# Fitting a nanobody to an anti-sigma factor antagonist

The starting design is a nanobody that lays all three CDR loops and part of its framework against a largely helical face of its target, an anti-sigma factor antagonist from a Bacillota bacterium. Every structure and outcome here comes from computer prediction, not from measurement.

Target sequence: MKIDVRVIGRVLVVDILGELDLNTAPSFRDVVEEQLDANPDINDILLVMRYVTFIDSSGLGVILGRYKRLRPHGGNVIVAAPSPQARKALELSGLAGIIPICDTEDEAWAKAVGV

Starting nanobody, numbered sequentially along its chain: EVQLVESGGGLVRAGGSLRLSCAASLRTFSGTITVMGWFRQDPGKEREFVAAILWSGGETSYPDSVKGRFTISKDNARNAVYLQMNNLKPEDTAVYYCAVAVIDRSRNRNLNYWGQGTQVTVSS

Folding the sequences together gives this model.
């Protein structure tokens, strides 16, 4: 798994390549938590999942955990451009009912910045 | 490869209860379950999410329409999921589908499988 992060305004952009599973979910959590701790102004996380090859219960759980961290402060997690297989897992889990899932990064950006 | 065996549907009066069961057969499939859940569908409409449970952590999700009335549970040893439906209403009438999300390790992919559905009819 490769994970790239960048802060743009109040949005943490997270780009994930590879598997988000039992072996890699702790690294995803730790990287995101470090950024949130260092940048208290971050309101939203934009997850780019174009190259996520598959995701398991551990991966779904750490995404939900980041949503639960942001929700008390009015923040969101937004998924951008998920692979077809990642989209199926997100939808079956019911997360699609609480986390916006966008087909493109541009659409997700618009939701993250409120325009 | 993955087979889902559903049971427990039927006819019940409003205010009544039903318990749906679904077991996933993975015997010939080299993969692991990530999520199991239930969806329902009226004729001519899209399937509606009803309940799901994350397989390793056990976290559950429900839409507002069933929250507090329906409870999903699992039995990891049997690869089975159950839906306890209480205080049933005529609007709960639908075909209920069991669904499972798995990881196919041989192909490095997420796969979803669906049951054939079981009819639930709630009479007033």
């Amino acid at each position: 798994m490769k994970i790239d992060v960048r802060v743009i305004g109040r949005v943490l952009v997270v780009d994930i390549l590879g598997e988000l599973d039992l072996n890699t979910a702790p690294s995803f959590r730790d990287v995101v938590e470090e950024q949130l701790d260092a940048n208290p102004d971050i309101n939203d996380i934009l997850l780019v999942m174009r190259y996520v090859t598959f995701i398991d219960s551990s991966g779904l759980g750490v995404i939900l955990g980041r949503y639960k961290r942001l929700r008390p402060h009015g923040g969101n997690v937004i998924v951008a451009a998920p692979s077809p297989q990642a989209r199926k897992a997100l939808e079956l889990s019911g997360l699609a009912g609480i986390i916006p899932i966008c087909d493109t990064e541009d659409e997700a950006w618009a939701k993250a910045v409120g325009v | 490869e993955v087979q889902l065996v559903e049971s427990g549907g039927g006819l019940v009066r409003a205010g009544g209860s039903l318990r749906l069961s679904c077991a996933a057969s993975l015997r010939t499939f080299s993969g692991t379950i990530t999520v199991m859940g239930w969806f329902r569908q009226d004729p001519g409409k899209e399937r509606e999410f009803v309940a799901a449970i994350l397989w390793s952590g056990g976290e559950t999700s429900y839409p507002d329409s069933v929250k507090g009335r329906f409870t999903i549970s699992k039995d990891n040893a049997r690869n089975a999921v159950y839906l306890q439906m209480n205080n049933l209403k005529p609007e709960d009438t639908a075909v209920y589908y069991c669904a499972v999300a798995v990881i196919d390790r041989s192909r490095n992919r997420n796969l979803n499988y669906w049951g054939q559905g079981t009819q639930v009819t709630v009479s007033s």

The target's Leu92 is surrounded by the binder's Val35, Phe39, Ala99, Ala101 and Trp114. The backbones of binder Thr34 and Trp55 hydrogen-bond to target Ser57, while binder Leu54 rests against target Leu60. In CDR3, Ile103, Asn108 and Asn110 gather around Phe54 in a target loop. Each round edits the baseline, meaning the best design so far.

## 1. E59M

What happens when methionine replaces a CDR2 glutamate? E59M performs about level with the baseline in silico and is not kept. Glu59 lies against target Leu64, and Met59 keeps that contact while also reaching target Lys68. Removing the charge and adding a contact bring no evident benefit.

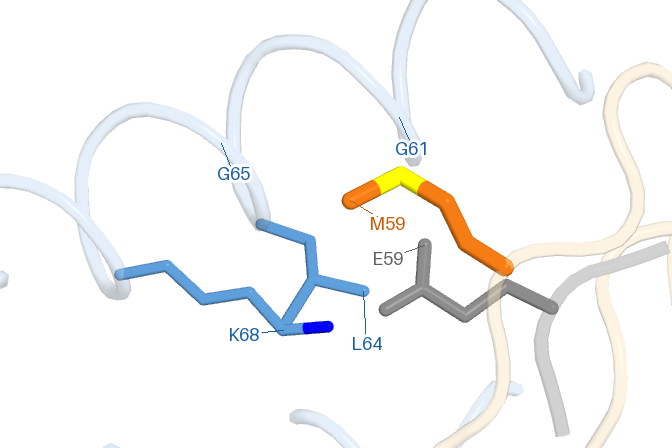
E59M is shown near target Leu64 and Lys68, with the old side chain gray, the new one orange and target residues blue. The close-ups each come from a single predicted structure, whose polar contacts are dashed; a bond that most other predictions lack is treated as absent in the text.

## 2. A52T

How does a threonine fare in place of CDR2's Ala52? A52T outperforms the baseline in silico and is carried forward. Alanine simply rests against target Ser93, whereas threonine also hydrogen-bonds to its backbone. Binder Phe49 gains contacts with target Gly97 and Ile98, although binder Asn110 loses target Phe54. The new hydroxyl probably helps anchor CDR2 against this helix.

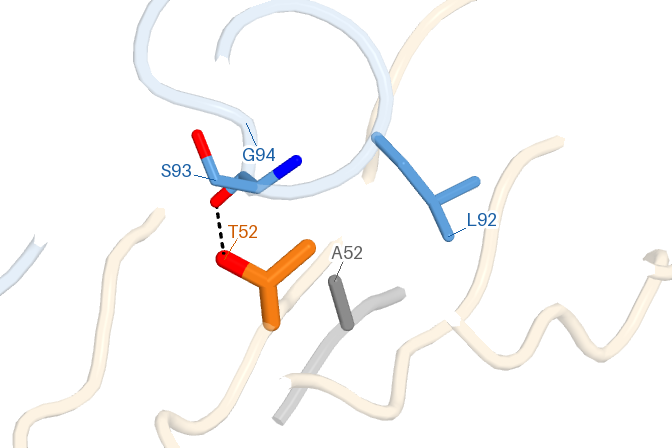
A52T appears beside target Leu92, Ser93 and Gly94.

## 3. L54S+R109P

What about a serine in CDR2 together with a proline in CDR3? L54S+R109P underperforms by a wide margin in silico and is dropped. In the baseline, Leu54 meets target Leu60, and Arg109 only grazes target Phe54 and Gln85. The variant cannot be placed reliably on the target. Lost hydrophobic contact or a constrained loop could be responsible, but this round cannot separate them.

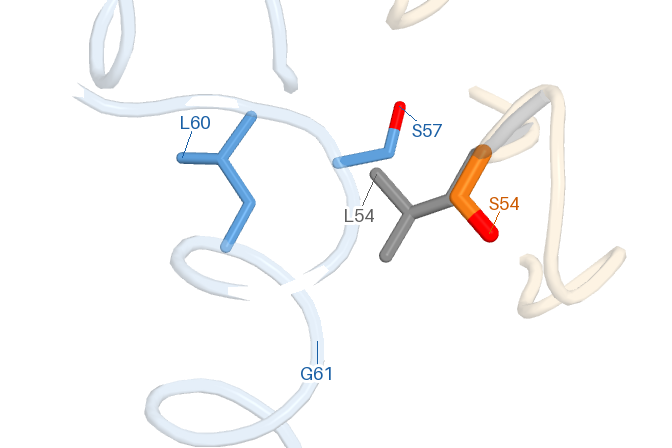
L54S is drawn near target Ser57, Leu60 and Gly61, with the variant laid onto the earlier design's pose.

## 4. I103V

Does trimming one carbon from CDR3's Ile103 matter? In silico, I103V roughly matches the baseline, so isoleucine stays. Both side chains touch target Phe54 and Asp56, which suggests that the extra carbon contributes little. Elsewhere, binder Phe49 loses target Ile98 at no apparent cost.

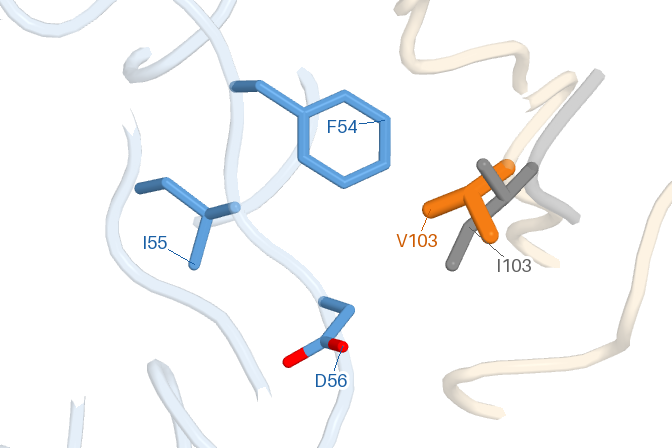
I103V is shown with target Phe54, Ile55 and Asp56.

## 5. N108Y

What does an aromatic ring do at position 108 of CDR3? N108Y makes little difference in silico and is not adopted. Asn108 sits against target Phe54, while tyrosine merely brushes target Glu19, Thr53, Phe54 and Gln85. The ring seems to find several neighbors without fitting snugly against any.

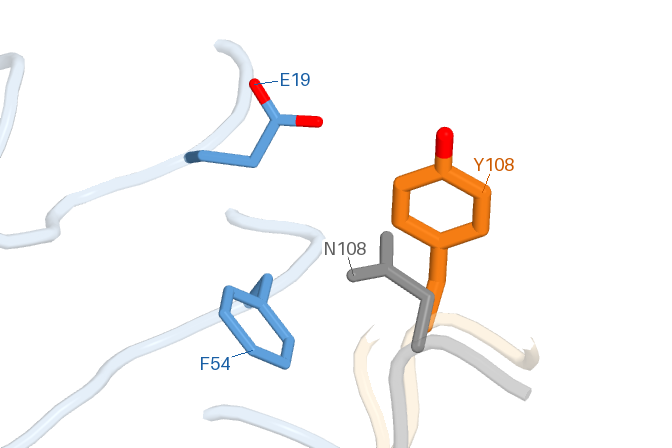
N108Y appears near target Glu19 and Phe54.

## 6. S61L

And if CDR2's Ser61 becomes leucine? S61L strongly outperforms the baseline in silico and joins the design. Serine hardly reaches target Leu64 and Ile98, but leucine settles against target Gly94, Leu95 and Ile98. Covering this nonpolar patch with a hydrophobic side chain is the likely source of the gain. Meanwhile, binder Asn110 regains target Phe54, and binder Asn112 loses its packing against target Lys88.

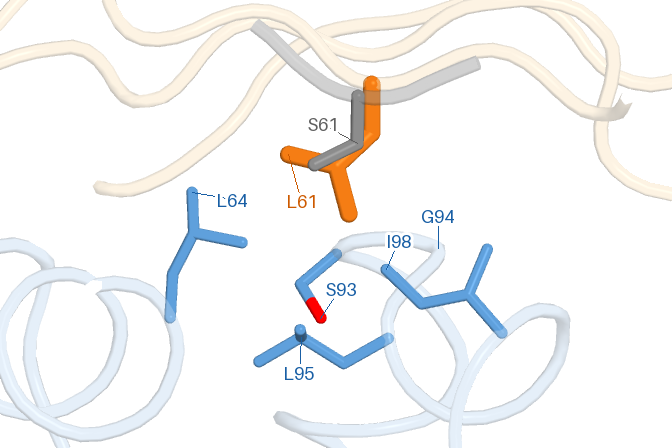
S61L is shown among target Leu64, Gly94, Leu95 and Ile98.

## 7. E59D+I103L

What comes of two conservative edits, one in CDR2 and one in CDR3? E59D+I103L outperforms the baseline in silico, and both are kept. The shorter Asp59 still touches target Leu64. Leu103 retains target Phe54 but gives up target Asp56. These contacts do not explain the gain, and neither edit can be credited alone.

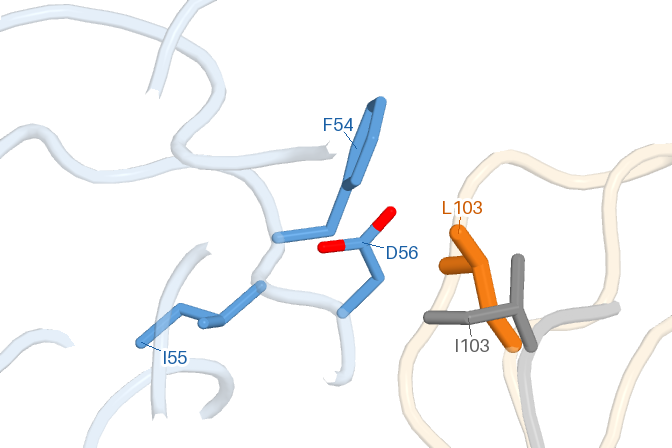
I103L is drawn beside target Phe54, Ile55 and Asp56.

## 8. L61S

What if position 61 now returns to serine? L61S underperforms in silico, so leucine remains. In this baseline, Leu61 lies against target Leu64, Gly94 and Leu95, whereas serine only skims target Leu64, Ser93 and Ile98. Binder Val35 also loses target Leu92. The reversal supports the inference that this patch favors nonpolar bulk.

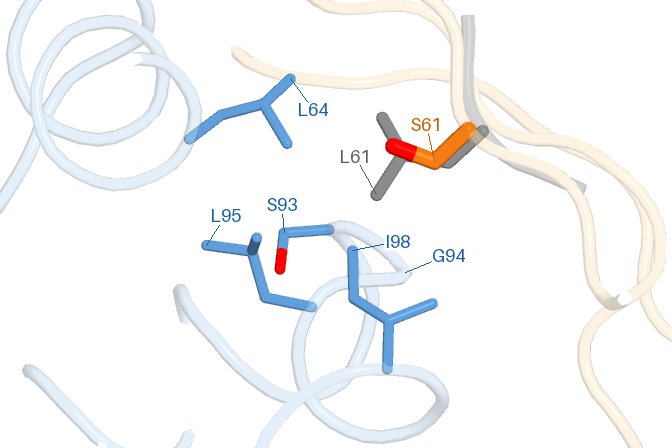
L61S is shown with target Leu64, Ser93, Gly94, Leu95 and Ile98.

## 9. D59P+N110Y

How does the design respond to a proline in CDR2 and a tyrosine in CDR3? D59P+N110Y underperforms severely in silico and is discarded. Pro59 keeps only a trace of aspartate's contact with target Leu64. Tyr110 still hydrogen-bonds to the backbone of target Ile55, but trades packing against Phe54 for Ile55, Lys88 and Ala89.

Farther away, binder Thr34 and Trp55 lose their backbone bonds to target Ser57, and binder Val35 loses target Leu92. This suggests a shift across the interface, which either edit could cause.

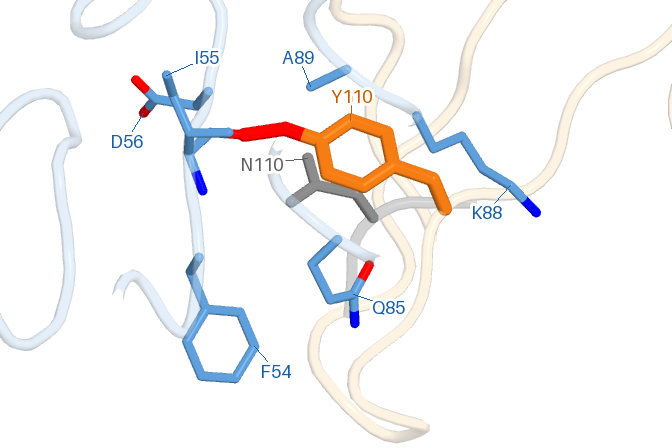
N110Y appears among target Phe54, Ile55, Lys88 and Ala89.

## 10. N110L

What does leucine, similar in size but nonpolar, do in place of Asn110? In silico, N110L underperforms the baseline and is set aside. Asparagine touches target Phe54 and hydrogen-bonds to the Ile55 backbone. Leucine does neither, instead meeting target Ala89 and bonding through its own backbone to target Gln85 and Lys88.

Among other changes, binder Ala99 loses target Leu92, and binder Asn112 bonds to the side chain of target Lys88 instead of its backbone. The new contacts apparently do not repay the losses.

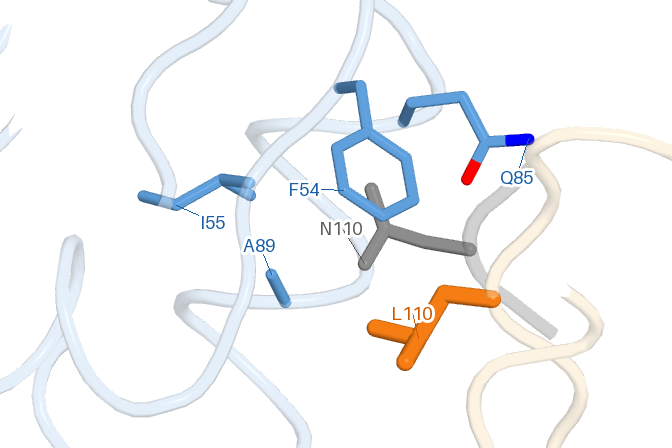
N110L is drawn with target Phe54, Ile55, Gln85 and Ala89.

## 11. L54V+V100W

What follows from shrinking a hydrophobic residue in CDR2 while enlarging one in CDR3? L54V+V100W greatly underperforms in silico and is not kept. Baseline Leu54 contacts target Leu60, while Val100 scarcely meets target Leu92. No dependable arrangement emerges for the variant. Valine may be too short or tryptophan too bulky, and the pair leaves that open.

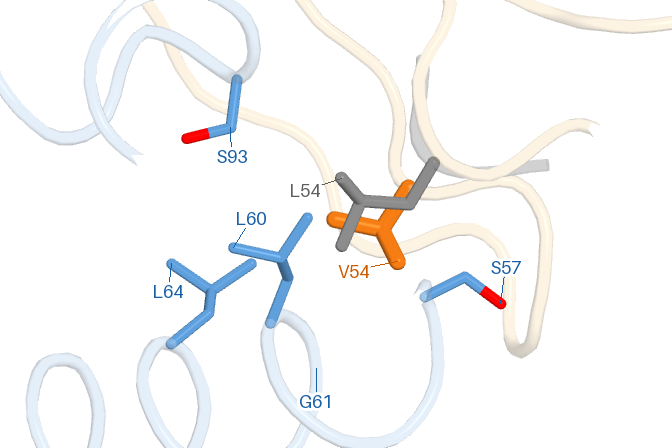
L54V is shown near target Ser57, Leu60, Leu64 and Ser93.

## 12. T52A+N112Q

Where does restoring Ala52 while lengthening CDR3's Asn112 lead? T52A+N112Q underperforms by a large margin in silico, leaving the baseline unchanged. Ala52 still touches target Ser93 and Gln112 still touches target Leu92, but their predecessors' hydrogen bonds to the Ser93 and Lys88 backbones are gone. Other losses include the bond from binder Thr34 to target Ser57, although binder Ser56 gains one there. Precisely placed polar groups seem to matter, but each edit's share is unknown.

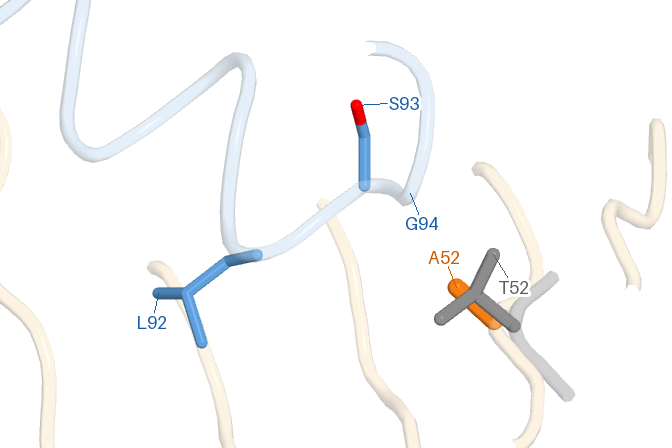
T52A appears beside target Leu92, Ser93 and Gly94.

## 13. T34R

How does arginine fare at position 34 of CDR1? T34R underperforms heavily in silico and is dropped. Thr34 sits against target Asp56 and bonds through its backbone to target Ser57. Arginine could in principle pair with the aspartate, yet the variant has no trustworthy placement. Its long side chain may crowd a spot where the backbone must approach closely.

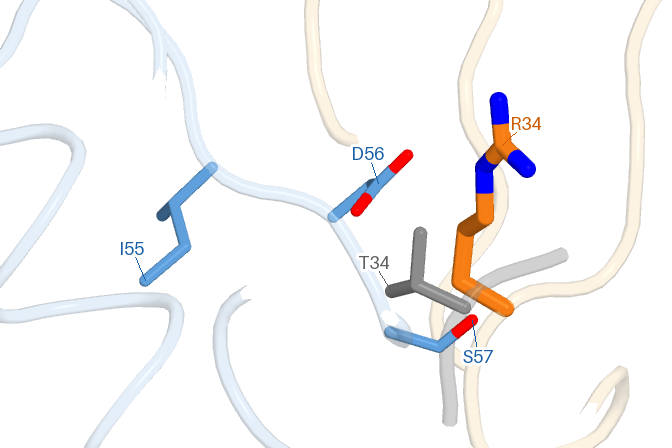
T34R is drawn near target Ile55, Asp56 and Ser57.

## 14. L54S

What does L54S do on its own? It underperforms drastically in silico, and Leu54 stays. Leucine lies against target Leu60, while serine leaves the binder's position uncertain. This edit could therefore account for round 3 without the proline, though the baseline has since changed. A small polar group probably cannot replace the contact between two leucines.

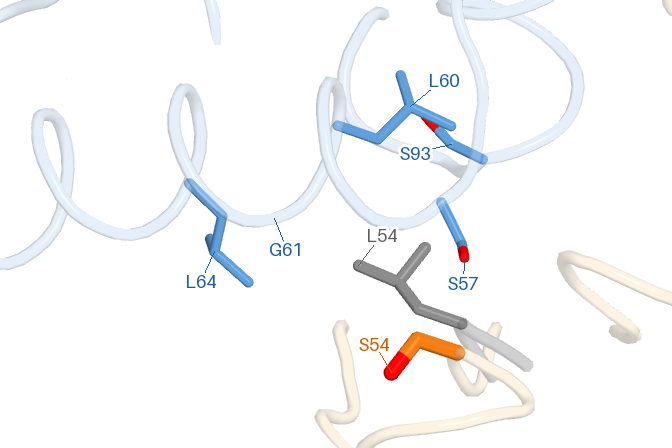
L54S is shown with target Ser57, Leu60, Gly61 and Leu64.

## 15. W55F+N110G

What if CDR2 takes a smaller ring and CDR3 a glycine? In silico, W55F+N110G underperforms by far and is discarded. In the baseline, Trp55 bonds through its backbone to target Ser57, and Asn110 engages target Phe54 and Ile55. The variant's contacts are too uncertain to read. Glycine removes the amide and may loosen the loop, but the smaller ring could also contribute.

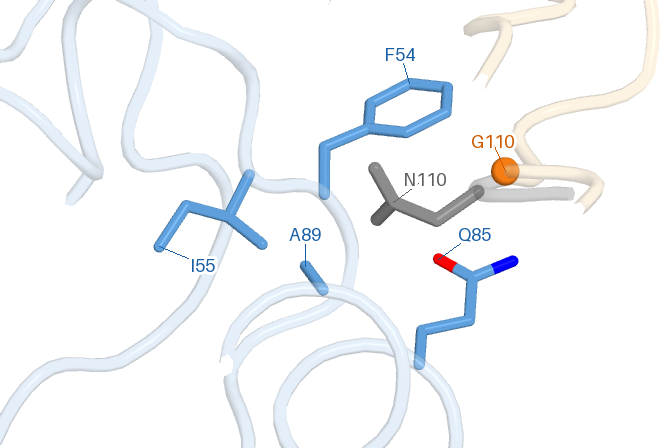
N110G appears near target Phe54, Ile55, Gln85 and Ala89.

## 16. S56K+N110D

What is the effect of a positive charge in CDR2 and a negative one in CDR3? S56K+N110D sharply underperforms in silico and is not adopted. Ser56 only brushes target Ser57 and Ser58, while Lys56 makes a backbone bond to Ser57. Asp110 loses target Phe54 and Ile55 and just grazes Gln85 and Ala89.

Binder Thr34 and Trp55 also lose their bonds to target Ser57, and binder Val35 leaves target Leu92. Aspartate lacks asparagine's side-chain hydrogen-bond donor, a plausible cause that this pair does not isolate.

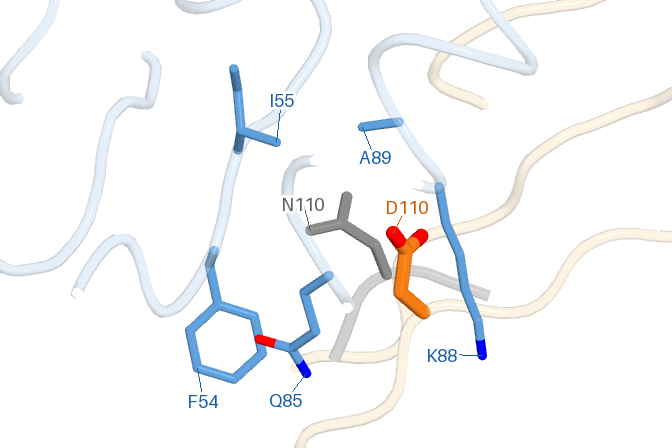
N110D is drawn with target Phe54, Ile55, Gln85 and Ala89.

## What the target wants

The best design comes from round 7. It carries A52T+E59D+S61L+I103L, far outperforms the start in silico, and has a confidently predicted interface.

Final sequence: EVQLVESGGGLVRAGGSLRLSCAASLRTFSGTITVMGWFRQDPGKEREFVATILWSGGDTLYPDSVKGRFTISKDNARNAVYLQMNNLKPEDTAVYYCAVAVLDRSRNRNLNYWGQGTQVTVSS

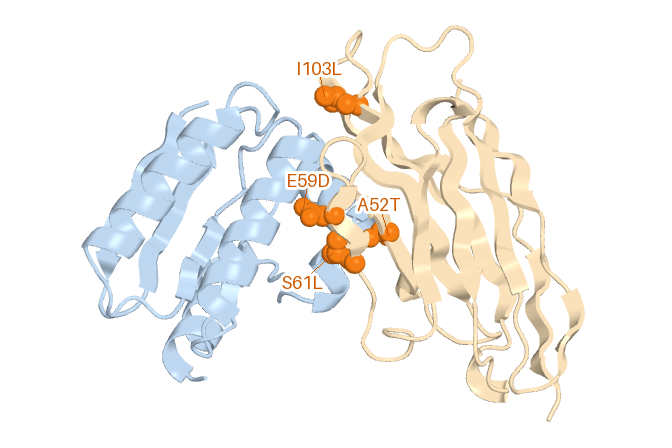
The whole final complex shows the target in pale blue and the binder in pale orange, with side chains that differ from the start as orange spheres.

The predictions favor hydrophobic cover for the target's helices. Binder Leu54 meets target Leu60, and binder Leu61 covers target Leu64, Gly94 and Leu95. The binder's nonpolar cluster around target Leu92 persists from the start, although its original members are never edited.

They also favor compact polar side chains that bond to the target's backbone: Thr52 to Ser93, Asn110 to Ile55 and, less certainly, Asn112 to Lys88. Binder Thr34 and Trp55 hold target Ser57 through their backbones, and binder Arg105 forms a modelled salt bridge with target Asp21. Binder positions 59, 103 and 108 tolerate some variation, with Asp59 and Leu103 favored as a pair.

The predictions disfavor serine at binder position 54 or 61, arginine at 34, and every tested variant that replaces Asn110, though only leucine is tried there alone.